Tuning a nanobody against a Helicobacter pylori repeat protein

The target is a tetratricopeptide repeat protein from Helicobacter pylori, or possibly one domain of it. Proteins of this family are built from short repeated pairs of helices, which often serve as docking surfaces for other proteins.

Target sequence: MAEQDSKELILSGITIYTDKNSTRAKKYFEKACGLNDADGCIILREIYSKAITRENARESIKKALEHTATAKACKLNDAEKCKKLAEFYFKANDLKKTLEYYSKSCKLNDAKGCYALVALYNEGVAKDEKQMTESLKKACGLGLKEACDILKEQK

The binder is a nanobody, a single antibody domain that usually grips its target with three loops, CDR1, CDR2 and CDR3. Residues are numbered straight along each chain, not by an antibody scheme.

Starting nanobody sequence: QVQLVESGGGSVQAGGSLRLSCAASGRTLSLYDFAWFRQAPGKERENVAVINWRDGSTYYAESVKGRFTISRDNAKNTVYLQMNSLKPEDTAVYYCAARESPFSDLADEGFYMYWGQGTQVTVSS

In silico complex, binder last:
């Protein structure tokens, strides 16, 4: 109930903000944040820190909400969305979260997620050769030819 | 750890050709996509071309399609950019870059972990 109402506040705030009424839009995000909606609180923080301005508002809010939707989908075990979430953190230079979400993607049987874990071990983000080998074997077993070729090279 | 060293830059008249080389060293180059990026003065760096080391598949920016060719030589661990029909607009510093191949968005420089120092290409009218 409160969560659904807060999402409606977020959608209304986005519409108002992109129509160049940022003062009115902030009130919608303030209400959503007061209902413990993480999206509303995040958007407010970025507006106050000037990361979201009138000049960049449409794209910045869109990106923030796409990230939030991706995180929710990953929480619901969407393997592809977990892989996209890991890519977001990789570009943000948060290698700990990058590893976390590629690990989840691999656990959810995304072959490219498993292969990306191997890449992270190869780059020294983690130093667990057993886990690297298990991820590589899984990527190969899921049909990723590149992973199978690498396994042959290691012998 | 991958190290990249570009060469082959220089000055050429419009309509001319240049070939850039990127010598790569490091372990297991077959895990990587290799790319050329360029940055003209006052502009953002942009992708020019990408090659997957393992299968040789390629990608080109629209502005260079049909004029530039990316290739690699497995024996020499070298990536090439053959630039034909050069225009003054191609004037830039050209960078070789590498990324792990399972990442999305081939043209997104945010996925490239290794970069060369760059080589200048100048195309005069």

Everything here, from the structures to the verdicts on binding, was computed rather than measured, and any of it could be wrong.

The modelled site is a helical surface of the target that mixes greasy and charged residues. In the starting design, CDR1 places L31 against the target's Y115, N122 and I150, while Y32 hydrogen-bonds to E123. In CDR2, R54 forms salt bridges with D149 and E153 and packs on E146. CDR3 does the most. Its E100 packs on A119 and E123 and hydrogen-bonds to N122, though it sits close to the like charge of E123. P102 lies on Y115 and A116, F103 on F90 and Y102, and F111 on E87, F90 and K91. S104 hydrogen-bonds to E87, D108 pairs with K91, and M113 and Y114 both pack on E123. Edits were then tried in turn, each on the best design so far.

The first design carried L31E, R54N and E100I, one edit in each loop. Against the target, it was predicted to perform on par with the starting design, which stayed in place. E31 gave up the packing of L31 for a hydrogen bond to N122. N54 lost both salt bridges but kept hold of E146, now with a hydrogen bond. I100 dropped the hydrogen bond to N122 and gained packing on L120. A plausible reading is that greasy contact gained at 100 offset what was lost elsewhere, but the edits came together.

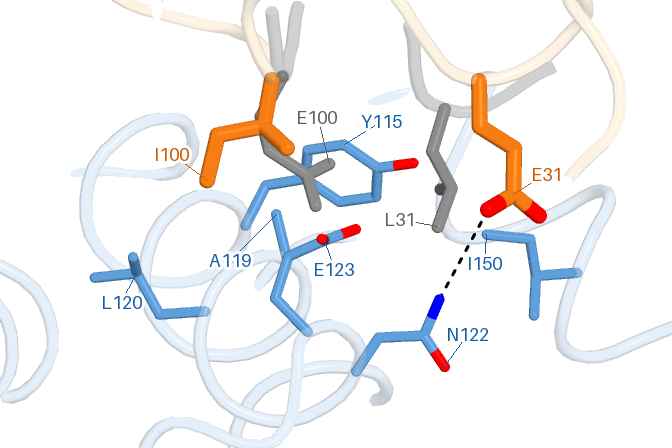
Close-up of L31E and E100I, with the old side chains in gray, the new ones in orange and the target's Y115, A119, L120, N122, E123 and I150 in blue. The close-ups each come from a single predicted structure, whose polar contacts are dashed; some don't hold up in repeat predictions, and the text doesn't count them.

The next design combined R54S and D55T in CDR2 with E100F in CDR3. For this variant, affinity for the target was predicted to rise relative to the best design so far, so all three edits were carried forward. S54 kept only the packing on E146, without the salt bridges, and T55 added packing on the same residue, which D55 had not touched. F100 packed on A119, L120 and E123. Swapping a negative charge near E123 for a large greasy ring probably helped, though the set can't show how much each edit gave.

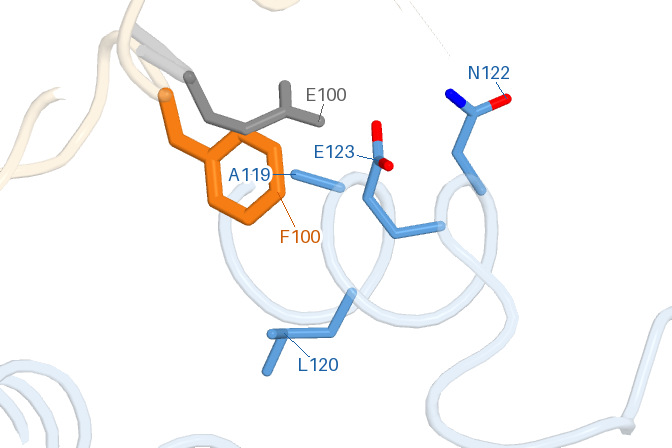
Close-up of E100F beside the target's A119, L120, N122 and E123.

F100D, F103D and D105W came next, all in CDR3. Together they were likely a setback, and a large one by prediction, so they were dropped. F100 and F103 had been packing on the target, F103 against E87, F90 and Y102, while D105 had no steady contact. The model did not settle on a trustworthy placement for this variant, so its new contacts can't be read. Replacing two aromatic rings with charged side chains would be expected to cost greasy packing.

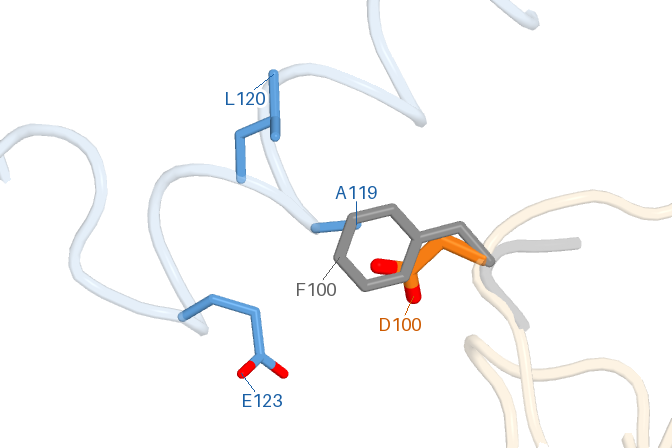
Close-up of F100D, with the variant laid onto the earlier design's pose, near the target's A119, L120 and E123.

Another design tried S54K in CDR2 with F111L and Y114D in CDR3. The strength of binding was predicted to shrink, and the edits were not kept. K54 did form salt bridges with D149 and E153. L111 still packed on E87 and K91 but lost F90, and D114 replaced a tyrosine that had hydrogen-bonded to E123 with a negative charge facing that same glutamate. That repulsion is a likely part of the loss, and the new salt bridges evidently did not make up for the whole set's costs.

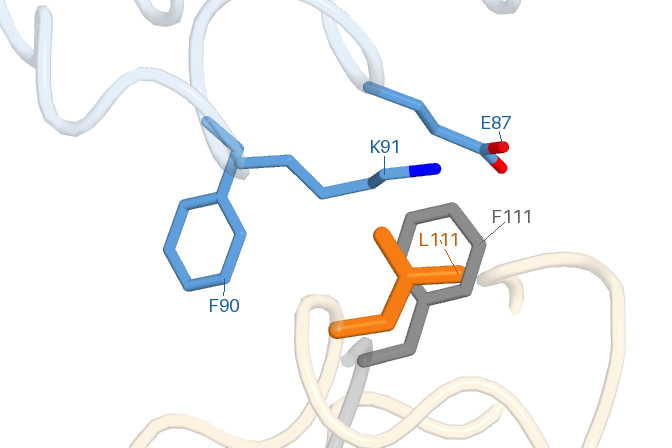
Close-up of F111L beside the target's E87, F90 and K91.

D33K was tried alone. It was predicted to match the best design so far, which therefore stood. This CDR1 position had no steady contact with the target as aspartate and had none as lysine. Even a full reversal of charge seems to matter little here, probably because the side chain does not take part in the interface.

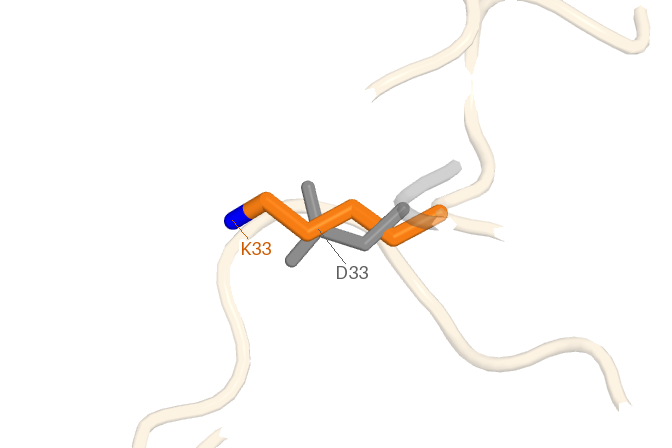
Close-up of D33K, where no target residue is close enough to be drawn.

The following design joined N52S and T55D in CDR2 to S101N in CDR3. Following these edits, the binder–target complex showed impaired predicted binding, and the best design so far was kept. N101 gained a hydrogen bond to Y115 and packed on it, where S101 had made only slight contact. Against that, S52 lost a faint touch on E146, and D55, the starting residue restored, lost the threonine's packing there. A negative charge suits the neighborhood of E146 poorly, which may explain part of the drop.

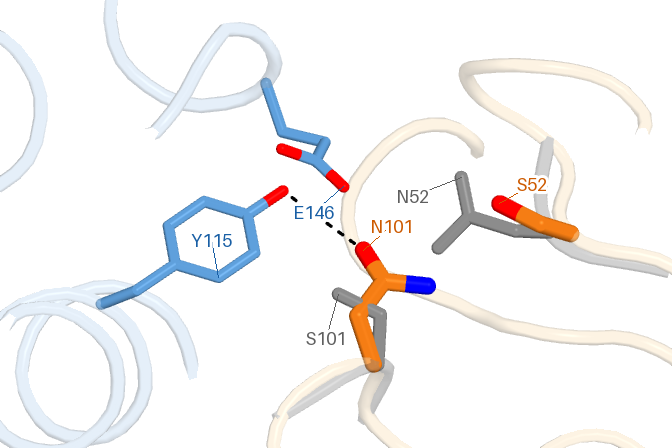
Close-up of N52S and S101N beside the target's Y115 and E146.

L31I, S54R and D108N touched all three loops. Against the target, this variant was predicted to perform worse than the best design so far, and it was set aside. I31 packed only on N122, where L31 had also reached Y115, V118, A119 and I150. R54 regained a salt bridge with E153 and packed on E146 and D149. N108, which has no charge, kept only a slight contact with K91 in place of a salt bridge. Lost packing at 31 and lost charge pairing at 108 are both reasonable suspects.

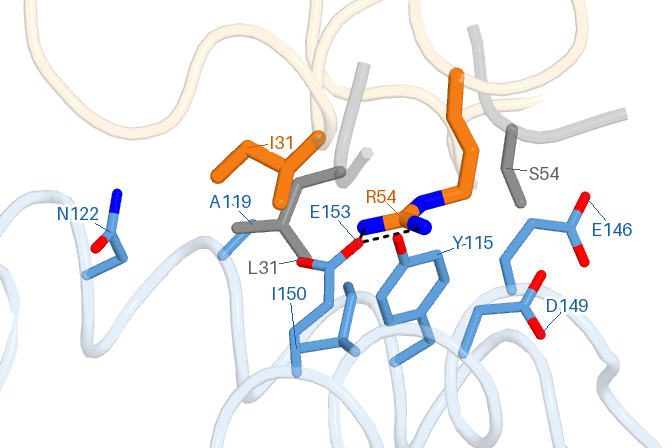
Close-up of L31I and S54R among the target's Y115, A119, N122, E146, D149, I150 and E153.

P102A, in CDR3, was tested by itself. Affinity for the target was predicted to rise, and A102 was carried forward. The smaller alanine still packed on Y115 and A116 but gave up the proline's contact with K112. The contacts alone therefore don't account for the gain. Alanine frees the backbone that proline restrains, which may let the loop settle better, but that is only a guess.

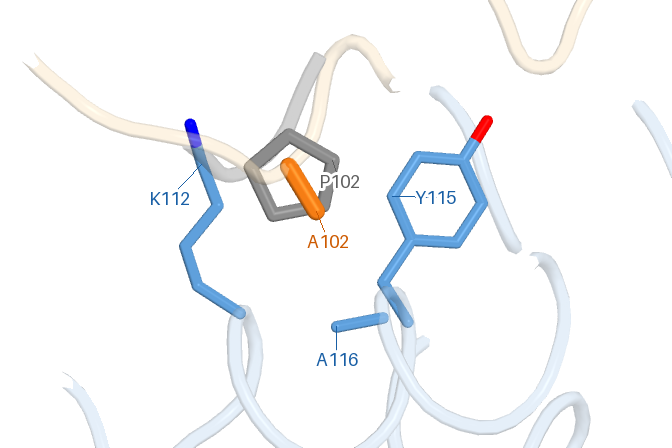
Close-up of P102A beside the target's K112, Y115 and A116.

A107V, also in CDR3 and also alone, was likely a wash by prediction, so the best design so far remained. Neither alanine nor valine made a steady contact with the target. The only gain was a hydrogen bond from the binder's T28 to N122, away from the edit, and it brought no visible benefit. A little extra greasy bulk that meets nothing on the target would be expected to change little.

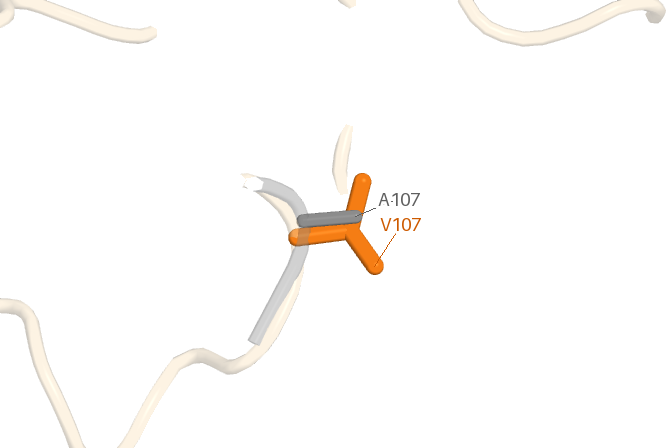
Close-up of A107V, where no target residue is close enough to be drawn.

F100L put the aromatic ring at position 100 to a direct test. The strength of binding was predicted to shrink, so F100 stayed. L100 still packed on A119 and E123 but lost L120. As this was the only edit, the loss belongs to it: leucine is greasy too, but smaller and without a ring, and it seems to fill this spot less well.

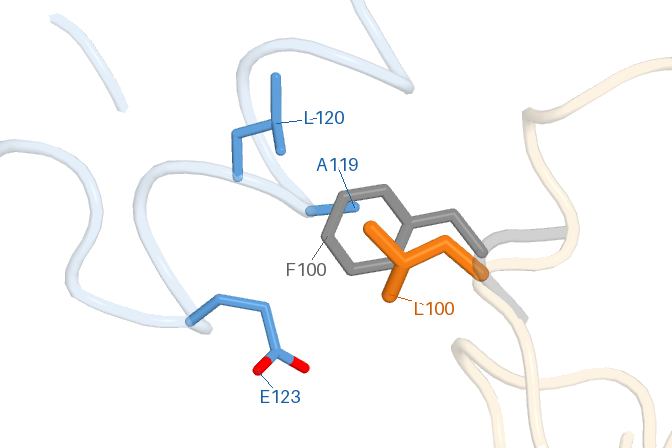
Close-up of F100L beside the target's A119, L120 and E123.

S54Y, T55P and F111N formed the next set. It was predicted to underperform the best design so far by a wide margin, and none of it was kept. Y54 looked busy, packing on K145 and E146 and hydrogen-bonding to D149. P55, however, barely met E146, and N111 exchanged packing on E87 and K91 for a hydrogen bond to K91. A102 also lost its packing on Y115. Trading an aromatic ring for a polar side chain at 111 is a likely cost, though not a proven one.

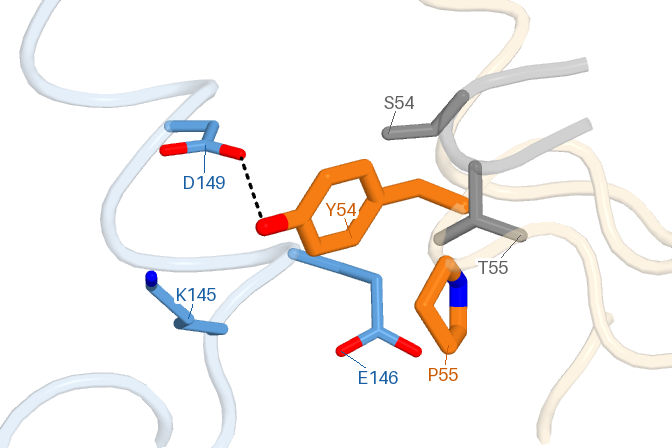
Close-up of S54Y and T55P beside the target's K145, E146 and D149.

The next design paired Y32D in CDR1 with S104V and D108Y in CDR3. Following these edits, the complex showed strongly impaired predicted binding, and the best design so far held. Before the change, Y32 hydrogen-bonded to E123, S104 to K84 and E87, and D108 made a salt bridge with K91. The variant's placement was too uncertain to read for contacts. Still, valine's side chain can't hydrogen-bond, tyrosine has no charge to offer K91, and D32 would bring a negative charge toward E123.

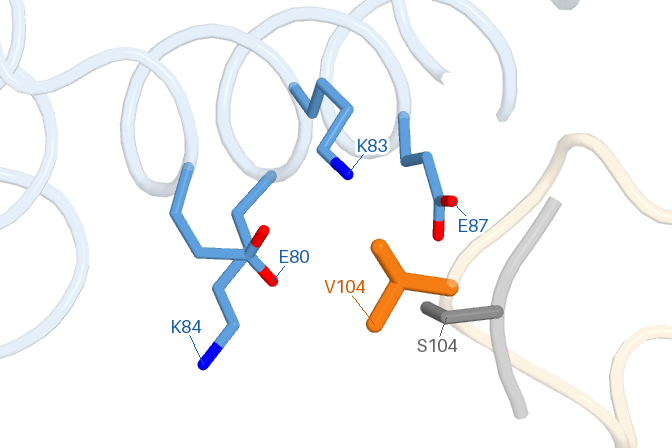
Close-up of S104V beside the target's E80, K83, K84 and E87.

Y32M, S54R and A102P were then combined, the last of them restoring the starting proline. Against the target, this variant was predicted to perform far worse than the best design so far, and it was dropped. M32 kept only a faint contact with E123 in place of a hydrogen bond. R54 made a salt bridge with E153 and packed on E146 and I150, and P102 recovered its contact with K112. Gaining these contacts did not rescue the set; the loss of a polar partner for E123 may have hurt.

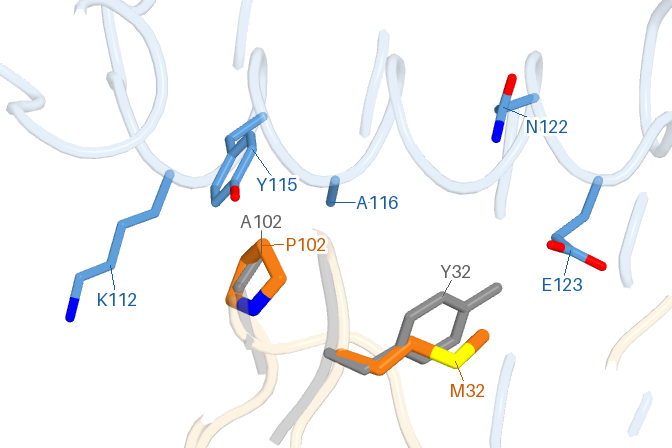
Close-up of Y32M and A102P beside the target's K112, Y115, A116, N122 and E123.

R27Y and L31I in CDR1 came with S101G in CDR3. For this variant, affinity was predicted to fall, and the best design so far was unchanged. Y27 met N122 as faintly as R27 had. I31 packed on Y115, A119 and N122 but lost I150, and G101, with no side chain to offer, lost its slight touch on Y115. These are small changes, and they don't clearly explain the result.

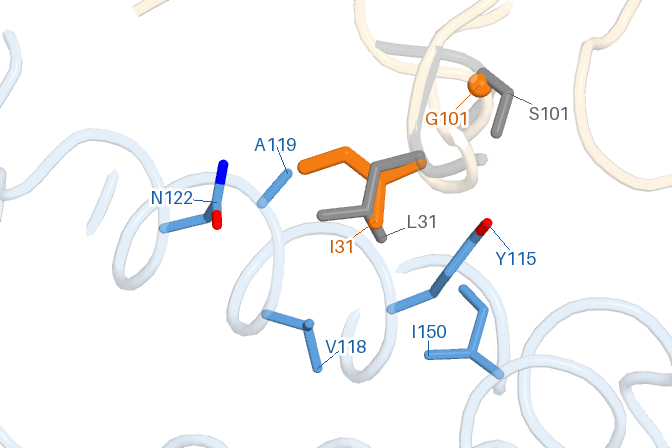
Close-up of L31I and S101G beside the target's Y115, V118, A119, N122 and I150.

L31A trimmed the same CDR1 position with no other edit. It was likely a setback, and a large one by prediction, so L31 stayed. A31 made only faint contact with Y115 and I150 and no longer packed on N122. Elsewhere, T55 lost its packing on E146 and F100 lost L120, while S54 gained a hydrogen bond to D149. With one edit to blame, the simplest inference is that this spot needs greasy bulk that alanine lacks.

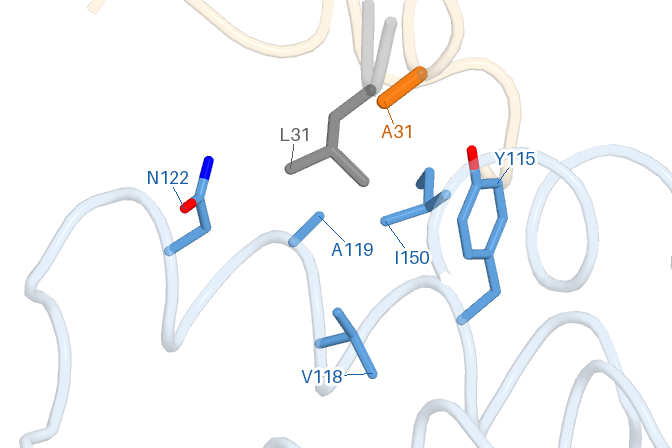
Close-up of L31A beside the target's Y115, V118, A119, N122 and I150.

S104T, in CDR3, was another single edit. The strength of binding was predicted to persist, and the serine was retained. T104 kept hydrogen bonds to E87 from both its backbone and its side chain, and packed on E87 as well, but lost the one to K84. Threonine has the same hydroxyl group as serine, which probably explains why so little changed.

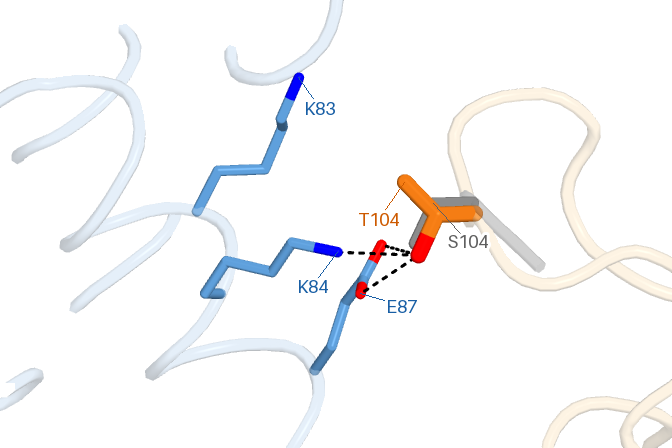
Close-up of S104T beside the target's K83, K84 and E87.

D33K returned, now with N52G in CDR2 and G110D in CDR3. The set was predicted to outperform the best design so far, and all three edits were carried forward. K33 again had no steady contact, and G52 gave up a faint one with E146. D110 packed on K91, which the glycine had barely met, and its negative charge suits that lysine. S30 also gained packing on I150, and A102 on K112. D33K had made no difference alone on an earlier design, so G110D is a likelier contributor, but the set doesn't isolate it.

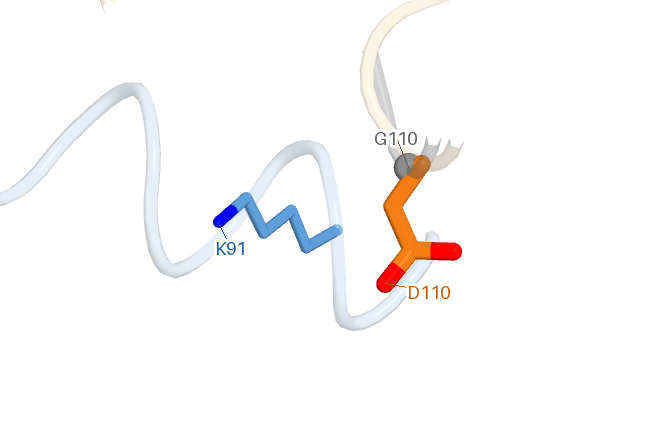
Close-up of G110D beside the target's K91.

That last design is the overall best, predicted to bind far better than the starting one. It differs from the start by D33K, N52G, R54S, D55T, E100F, P102A and G110D.

Final nanobody sequence: QVQLVESGGGSVQAGGSLRLSCAASGRTLSLYKFAWFRQAPGKERENVAVIGWSTGSTYYAESVKGRFTISRDNAKNTVYLQMNSLKPEDTAVYYCAARFSAFSDLADEDFYMYWGQGTQVTVSS

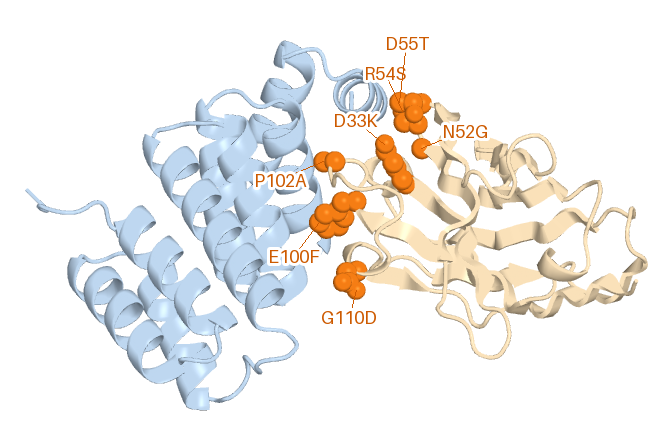
The whole final complex, with the target in pale blue, the binder in pale orange and the side chains that differ from the start as orange spheres.

What does this target want from a binder? The predictions favor a greasy center. Position 31 carries much of it: leucine packs on Y115, V118, A119, N122 and I150, alanine alone was very costly, and isoleucine appeared only in sets that lost. Glutamate there broke even, but only alongside other changes. Position 100 favors a large aromatic ring on A119 and L120, since leucine alone did worse. F103 and F111 add aromatic packing around F90, and every set that replaced either one lost. At 102, small alanine was favored over proline.

Around that center, the predictions favor polar side chains matched to their partners. Y32 and Y114 hydrogen-bond to E123, and S104 to E87, where threonine serves about as well. Near K91, a negative charge looks useful: D108 forms a salt bridge, and sets that removed it lost. D110 may add to this.

The main thing to avoid is negative charge facing the target's own glutamates, especially E123. Long or bulky side chains at 54 are also doubtful. Lysine, arginine and tyrosine all made new contacts there, yet every later set containing one lost, while serine sits in the best design. Those sets held other edits, so the case is suggestive only. Positions 33 and 107 touch nothing steadily and tolerated change, which makes them poor places to look for affinity. Above all, more contacts did not reliably mean better predicted binding; what seemed to count was keeping the greasy center filled and the charges matched.